The target was the small ribosomal subunit protein eS24 from a Candidatus Bathyarchaeota archaeon.

Target sequence: MKFEVKIMDTKRNDLLRRNEVFFIVSHNGPTPSRIEIREKLANLLRIDVDRVYIVRMKTMTGARNTKGEAHIYDSPEQAKAIEPKHIIARNTPQKEEGEK

The starting binder, an 83-residue miniprotein: NEESEESFEAFRERRREMFREAMEYIEENYSEEERSELERDVRLIFRFWMRMFRRAKSEEERRENYRRFLKDAENIMKALARQ

Co-folded model of the target and the binder:
Amino acid sequence: MKFEVKIMDTKRNDLLRRNEVFFIVSHNGPTPSRIEIREKLANLLRIDVDRVYIVRMKTMTGARNTKGEAHIYDSPEQAKAIEPKHIIARNTPQKEEGEK
Amino acid sequence: NEESEESFEAFRERRREMFREAMEYIEENYSEEERSELERDVRLIFRFWMRMFRRAKSEEERRENYRRFLKDAENIMKALARQ
């Protein structure tokens, strides 16, 4: 699956000890998953994926571009303490538990 | 025990003081539009420290969390002053 992630802006939140990153995903095929984008961002920035949380994504009408926002915490412990549980769950890889 | 209760009370009092100081700074120095986001963030951090203090399993861990809280509270005031 091929897609590119471009960071458009980074805002520092010193109170929460995180970077708030605004990015655009360009893709020629299906929209990439949150998990795939999260891993791509971590690789791009050369940081621990457990510091990265995709909090918002919106695919733009008529284009194969998706705008998004990520929170990148200074440590995984800070992320688990501050990020809402539902966002953490969406950013945690899960396997389907069904038979097959 | 009595030492544990005294350290928790000291933490609560200091946390209350530092929280009030941060909230007063925000009210005095930031516009109404800016204040709600900053106040929310300060509440999250101070709630985090309450959880860390309560979850500590030893007196040494409580002391370490208190030291980190004091440093973090000072850094909060510096961050607020920087914008």

The site comprised a target loop (Asp14, Leu15 and Leu16), nearby strand residues (Lys11, Asn13, Arg17, Arg18 and Glu20) and a helical patch (Ala81, Ile82 and Lys85). The binder faced it with its second and third helices. All structures and binding effects described here were computed, not measured. Each variant was made by mutating the incumbent, the best binder up to that point, and was compared with it.

## Variant 1: D41Q

D41Q replaced a helix 2 aspartate that hydrogen-bonded to target Asn13 and packed against Leu15 and Leu16. The sequence containing it was predicted to bind more loosely, and was set aside. No reliable pose emerged. Glutamine is longer and uncharged, and its extra reach may have been awkward so close to the loop.

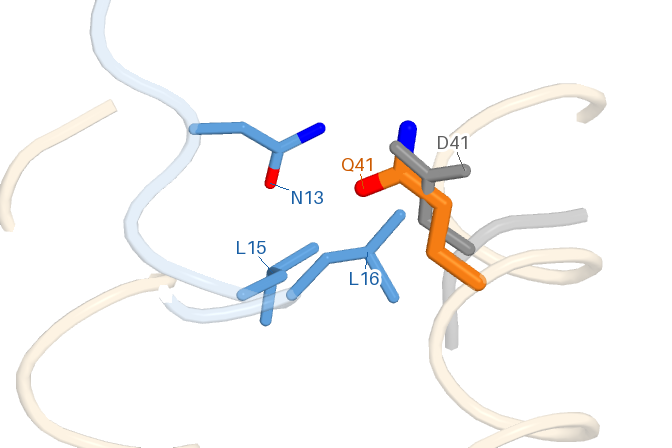
D41Q beside target Asn13, Leu15 and Leu16, with the old side chain gray, the new one orange and target residues blue. In every panel, a dashed line is a polar contact in that particular model; the text counts only contacts that most of the models share.

## Variant 2: N75R

N75R replaced a helix 3 asparagine that only grazed target Arg17. The mutation was classed as strongly affinity-enhancing in the prediction, and this variant became the incumbent. Arg75 hydrogen-bonded to the backbone of target Asp14 and Leu15 and packed against Arg17. Its length and hydrogen-bond donors apparently outweighed the cost of bringing like charges together.

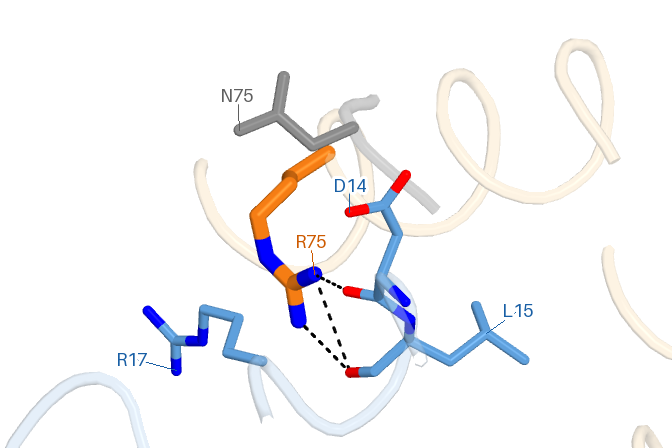
N75R with target Asp14, Leu15 and Arg17.

## Variant 3: L80Y

L80Y altered a helix 3 leucine that rested on target Leu15. Upon this mutation, the complex was predicted to form far less readily, and leucine stayed. The variant could not be placed with confidence, perhaps because a rigid ring with a polar tip fitted poorly beside Leu15.

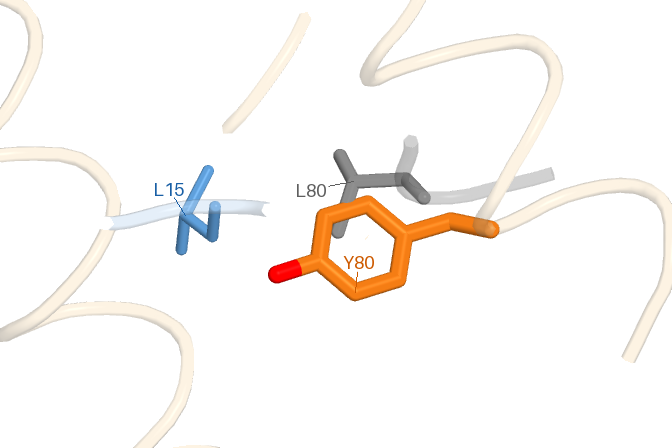
L80Y with target Leu15.

## Variant 4: R75M

R75M exchanged the arginine that bonded to the target's loop backbone and lay against Arg17. The computed consequence for complex formation was a large loss, so arginine remained. No dependable pose was found. Methionine is long and flexible but lacks side-chain donors, suggesting that reach alone was insufficient.

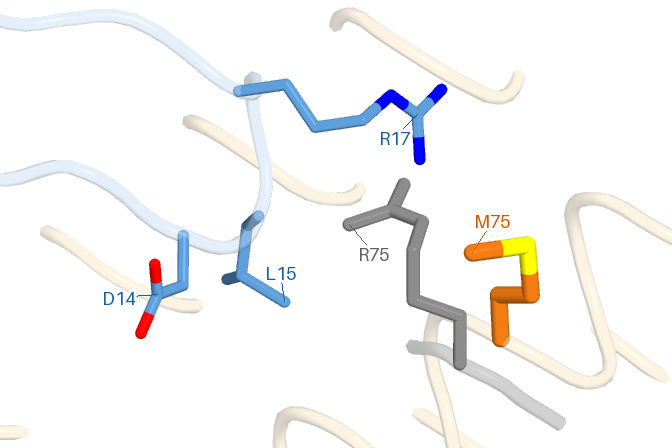
R75M with target Asp14, Leu15 and Arg17.

## Variant 5: A79V

A79V enlarged a helix 3 alanine that, in the incumbent, only brushed target Asp14 and Leu15. With valine, the target was expected to be held more tightly, and the mutation was carried forward. Val79 packed against both residues, its additional methyl groups probably filling space that alanine had left open.

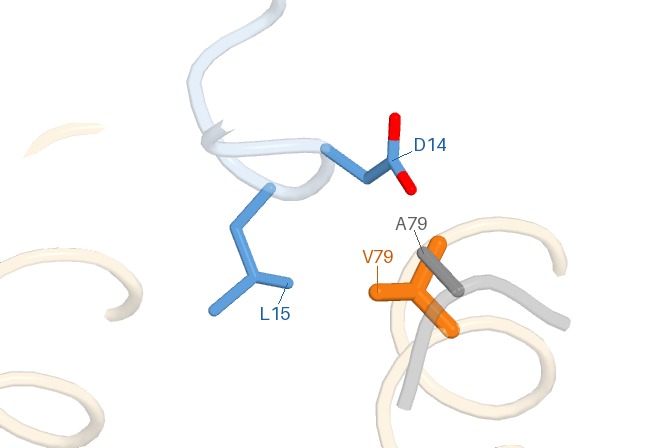
A79V with target Asp14 and Leu15.

## Variant 6: I45Y/F48Y/R51Y/D72N

I45Y/F48Y/R51Y/D72N changed residues across both contacting helices. Ile45 packed on target Leu15 and Leu16, Phe48 lay on target Ala81, Arg51 bonded to that alanine's backbone, and Asp72 formed a salt bridge with target Arg17. Incorporating the set was predicted to reduce affinity sharply, and it was discarded. The pose became uncertain. Crowding by tyrosines and removal of the aspartate's charge were both plausible causes, but could not be separated.

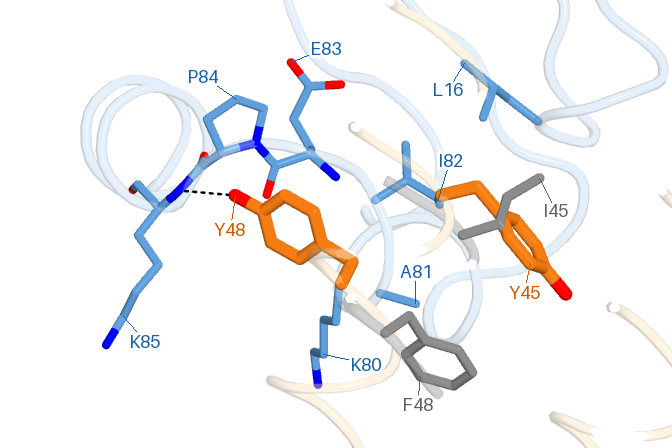
F48Y and I45Y with target Leu16 and the stretch from Lys80 to Lys85.

## Variant 7: E37N/R40Q/I45M/D72L

In E37N/R40Q/I45M/D72L, Glu37 and Arg40 had sat near like charges, target Glu20 and Arg18 respectively. Ile45 had contacted the target's loop leucines, and Asp72 had paired with target Arg17. This sequence was predicted to bind much more loosely and was dropped. It had no convincing pose. Any relief of repulsion may have been outweighed by altered packing or the missing salt bridge.

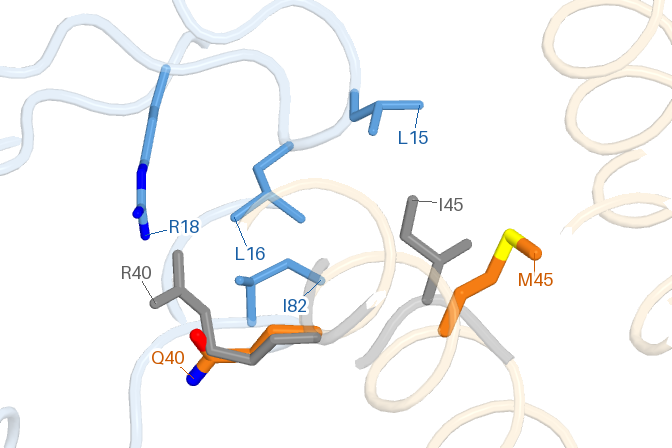
I45M and R40Q, laid onto the earlier design's pose, with target Leu15, Leu16, Arg18 and Ile82.

## Variant 8: E37R/D41I/L44K/D72Y

E37R/D41I/L44K/D72Y replaced the glutamate near target Glu20, the aspartates paired with target Asn13 and Arg17, and Leu44, which in the incumbent packed on target Ile82. The prediction classed the combination as strongly affinity-reducing, and the incumbent stood. No trustworthy pose resulted. Losing the aspartates' polar groups or placing lysine at a nonpolar contact could each have contributed.

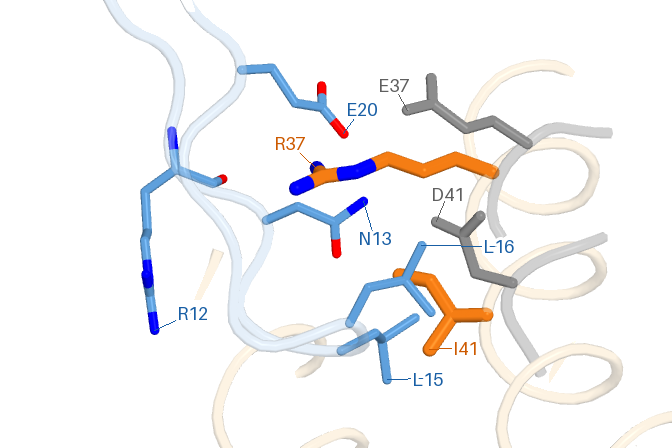
D41I and E37R, laid onto the earlier design's pose, with target Arg12, Asn13, Leu15, Leu16 and Glu20.

## Variant 9: E17Q/M18L/W49H/I76V

E17Q/M18L/W49H/I76V involved binder Glu17 and Met18 in helix 1 and Trp49 in helix 2, none in steady contact with the target, along with Ile76 in helix 3, which packed on target Leu15. Upon these mutations, the complex was predicted to form more readily, and all four entered the incumbent. Val76 still packed on Leu15, while the others stayed out of steady contact. The contacts did not explain the gain, and no single mutation could be credited.

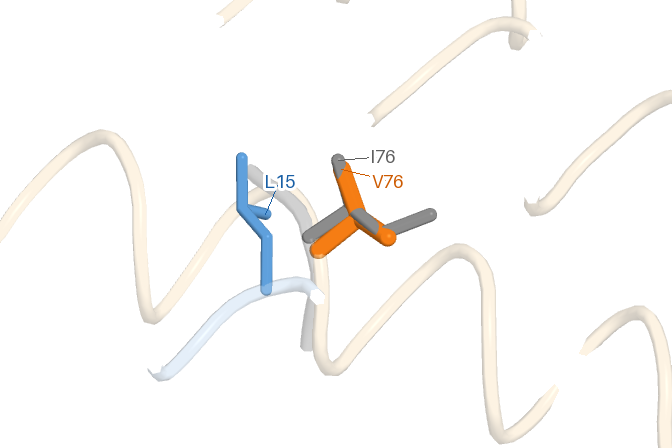
I76V with target Leu15.

## Variant 10: L38M/I45L/F48E/R75H

L38M/I45L/F48E/R75H replaced Leu38, which grazed target Leu15; Ile45, on both loop leucines; Phe48, on target Ala81; and Arg75, bonded to the loop backbone. The modelled effect on complex formation was a large loss, and none was kept.

Met38 packed on Leu15, but Leu45 shifted to target Leu16 and Ile82, and Glu48 only skimmed Ala81, Ile82 and Pro84. His75 bonded to target Arg17 and the Asp14 backbone, but no longer to the Leu15 backbone. Binder Arg51 also lost its bond to Ala81. The new contacts apparently did not make up for those surrendered.

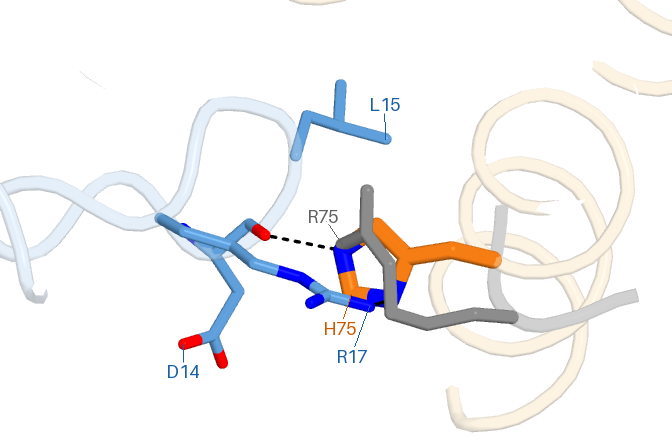
R75H with target Asp14, Leu15 and Arg17.

## Variant 11: L44Y

L44Y replaced the helix 2 leucine lying against target Ile82. With tyrosine, the target was expected to be held far more weakly, so leucine was retained. Tyr44 made no steady contact, and Arg51 lost its bond to target Ala81, although binder Val42 now packed on target Leu15. The bulky ring may have displaced helix 2 from the target's helical patch.

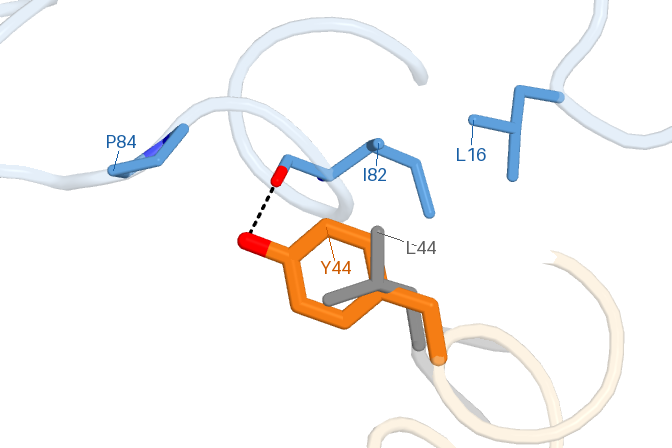
L44Y with target Leu16, Ile82 and Pro84.

## Variant 12: D41S

D41S shortened the residue that bonded to target Asn13 and packed on Leu15 and Leu16. Incorporating it was predicted to leave affinity about the same, and the incumbent stayed. Ser41 preserved those contacts, though a salt bridge that the incumbent made between its Glu37 and target Lys11 disappeared. A short hydrogen-bonding side chain seemed to suffice, even without a charge.

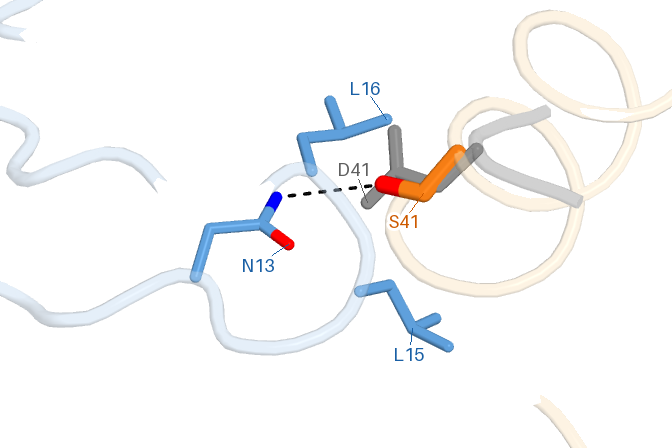
D41S with target Asn13, Leu15 and Leu16.

## Variant 13: Y66F

Y66F removed the hydroxyl from a helix 3 tyrosine with no steady target contact. The resulting sequence was predicted to bind about as tightly, and was not adopted. Phe66 likewise stayed off the interface, which probably explained the indifference.

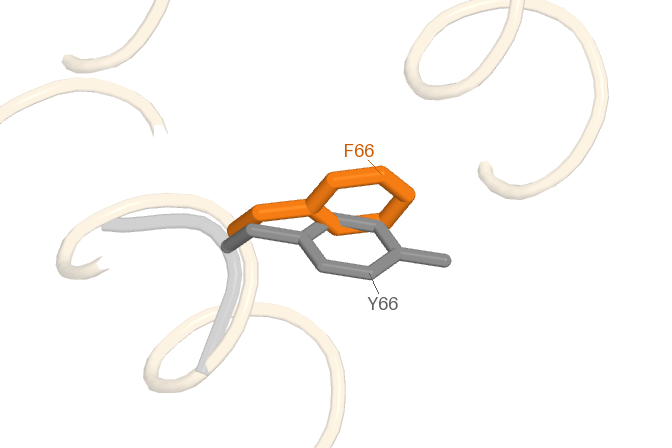
Y66F, with no target residue close enough to be drawn.

## Variant 14: V42F

V42F enlarged a helix 2 valine that only lightly touched target Leu15. It was classed as affinity-reducing in the prediction, and valine remained. Phe42 packed on Leu15, but binder Leu80 lost its contact with that residue. The ring seemed to compete for an already occupied surface.

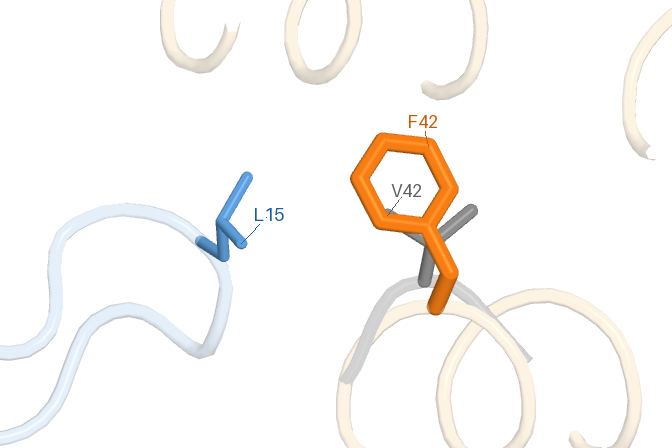
V42F with target Leu15.

## Variant 15: E37D/L38A/I45M/L80F

E37D/L38A/I45M/L80F shortened the glutamate that paired with target Lys11 near Glu20, and changed three neighbors of target Leu15: Leu38 grazed it, while Ile45 and Leu80 packed on it. Upon these mutations, the complex was predicted to form much less readily, and the variant was rejected. Its pose was unresolved. Reshaping so much of the surface around Leu15 may have spoiled the fit.

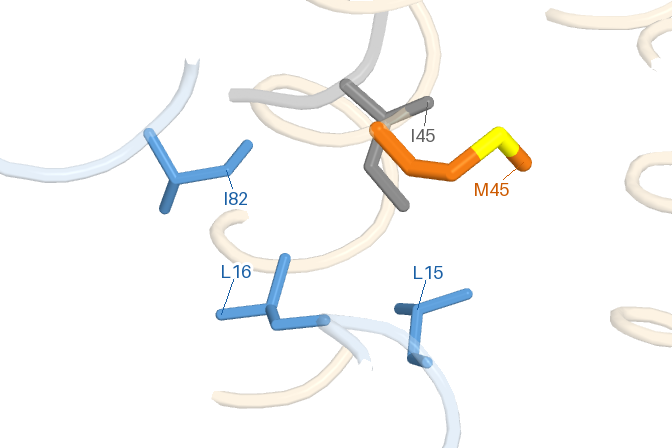
I45M with target Leu15, Leu16 and Ile82.

## Variant 16: D41W/I45V/R75L/V76L

D41W/I45V/R75L/V76L replaced Asp41 and Arg75, which hydrogen-bonded to target Asn13 and the loop backbone respectively, and Ile45 and Val76, which packed on target Leu15. The computed consequence was a large loss in complex formation, leaving the incumbent in place. No reliable pose was obtained. The result agreed with the earlier single mutations that lengthened residue 41 or removed the donors at 75, though it isolated neither change.

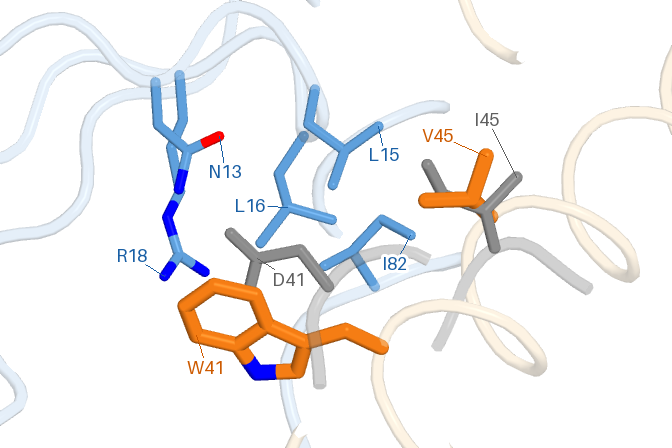
D41W and I45V with target Asn13, Leu15, Leu16, Arg18 and Ile82.

## Variant 17: D41M

D41M put a long nonpolar side chain where aspartate had bonded to target Asn13 and touched the loop leucines. The target was expected to be held far more weakly, and aspartate stayed. Met41 packed on Leu15 and Leu16 but made no bond to Asn13. Binder Glu37 also moved away from target Lys11 and Glu20, and binder Leu80 left Leu15. Together with the glutamine and serine results, this suggested that the position needed both small size and hydrogen bonding.

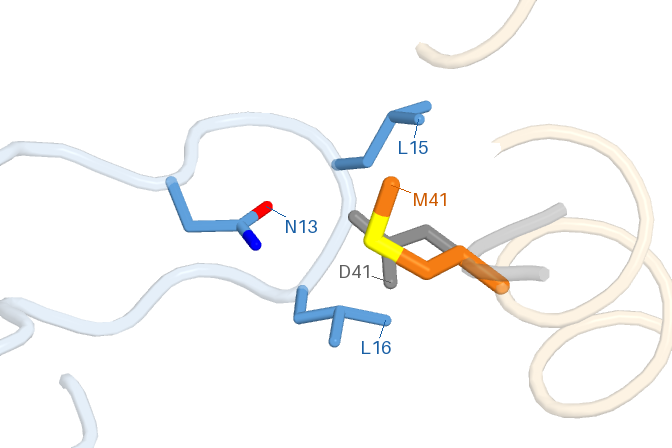
D41M with target Asn13, Leu15 and Leu16.

## Variant 18: I45M

I45M, now tested alone, replaced the isoleucine spanning target Leu15 and Leu16. Incorporating it was predicted to reduce affinity greatly, so isoleucine was kept. Met45 packed only on Leu16, suggesting that isoleucine's branched shape helped it engage both leucines. This mutation could also have contributed to the losses in variants 7 and 15.

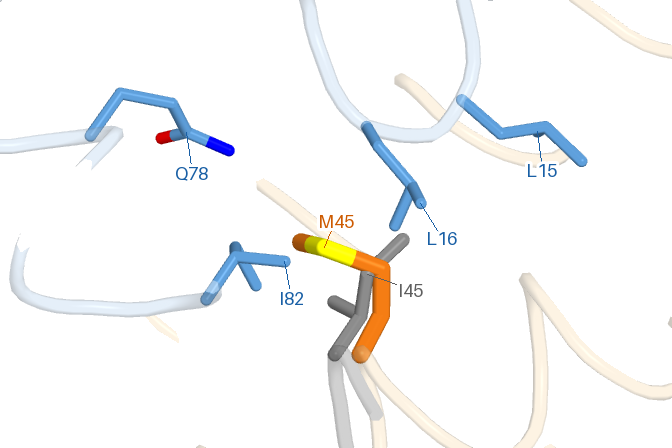
I45M with target Leu15, Leu16, Gln78 and Ile82.

## The resulting design

The best design was variant 9, which differed from the start by E17Q/M18L/W49H/N75R/I76V/A79V. Its interface was modelled with confidence, and it was predicted to bind far better than the starting binder.

Final sequence: NEESEESFEAFRERRRQLFREAMEYIEENYSEEERSELERDVRLIFRFHMRMFRRAKSEEERRENYRRFLKDAERVMKVLARQ

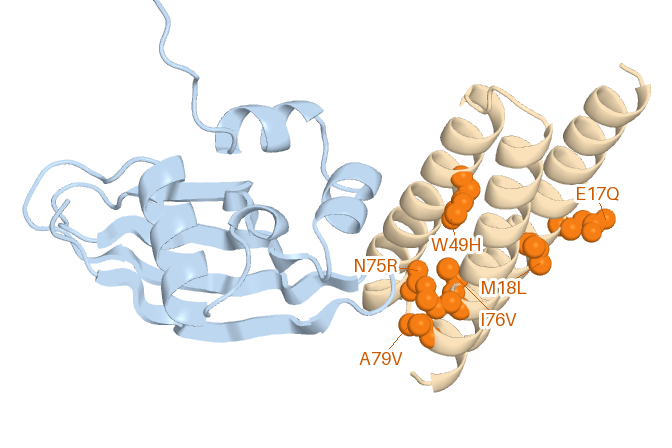
The whole final complex, with the target pale blue, the binder pale orange and side chains that differ from the start as orange spheres.

The predictions favored a binder that surrounded target Leu15 with aliphatic side chains of moderate size: Ile45, Val76, Val79 and Leu80. Polar contacts flanked this cluster. Position 75 favored arginine, whose long side chain donated hydrogen bonds to the loop backbone, and position 41 favored a short partner for target Asn13, either aspartate or serine.

Binder Leu44, Phe48 and Arg51 held the target's helical patch at Ile82 and Ala81, while Asp72 and Glu37 paired with target Arg17 and Lys11. Of these binder residues, only Leu44 was mutated alone, so the case for the others was less direct.

The predictions disfavored aromatic rings at binder positions 42, 44 and 80, longer side chains at 41, and methionine at 45 or 75. Added bulk helped where it appeared to fill a gap, as at 79, but not where it cost existing packing or hydrogen bonds.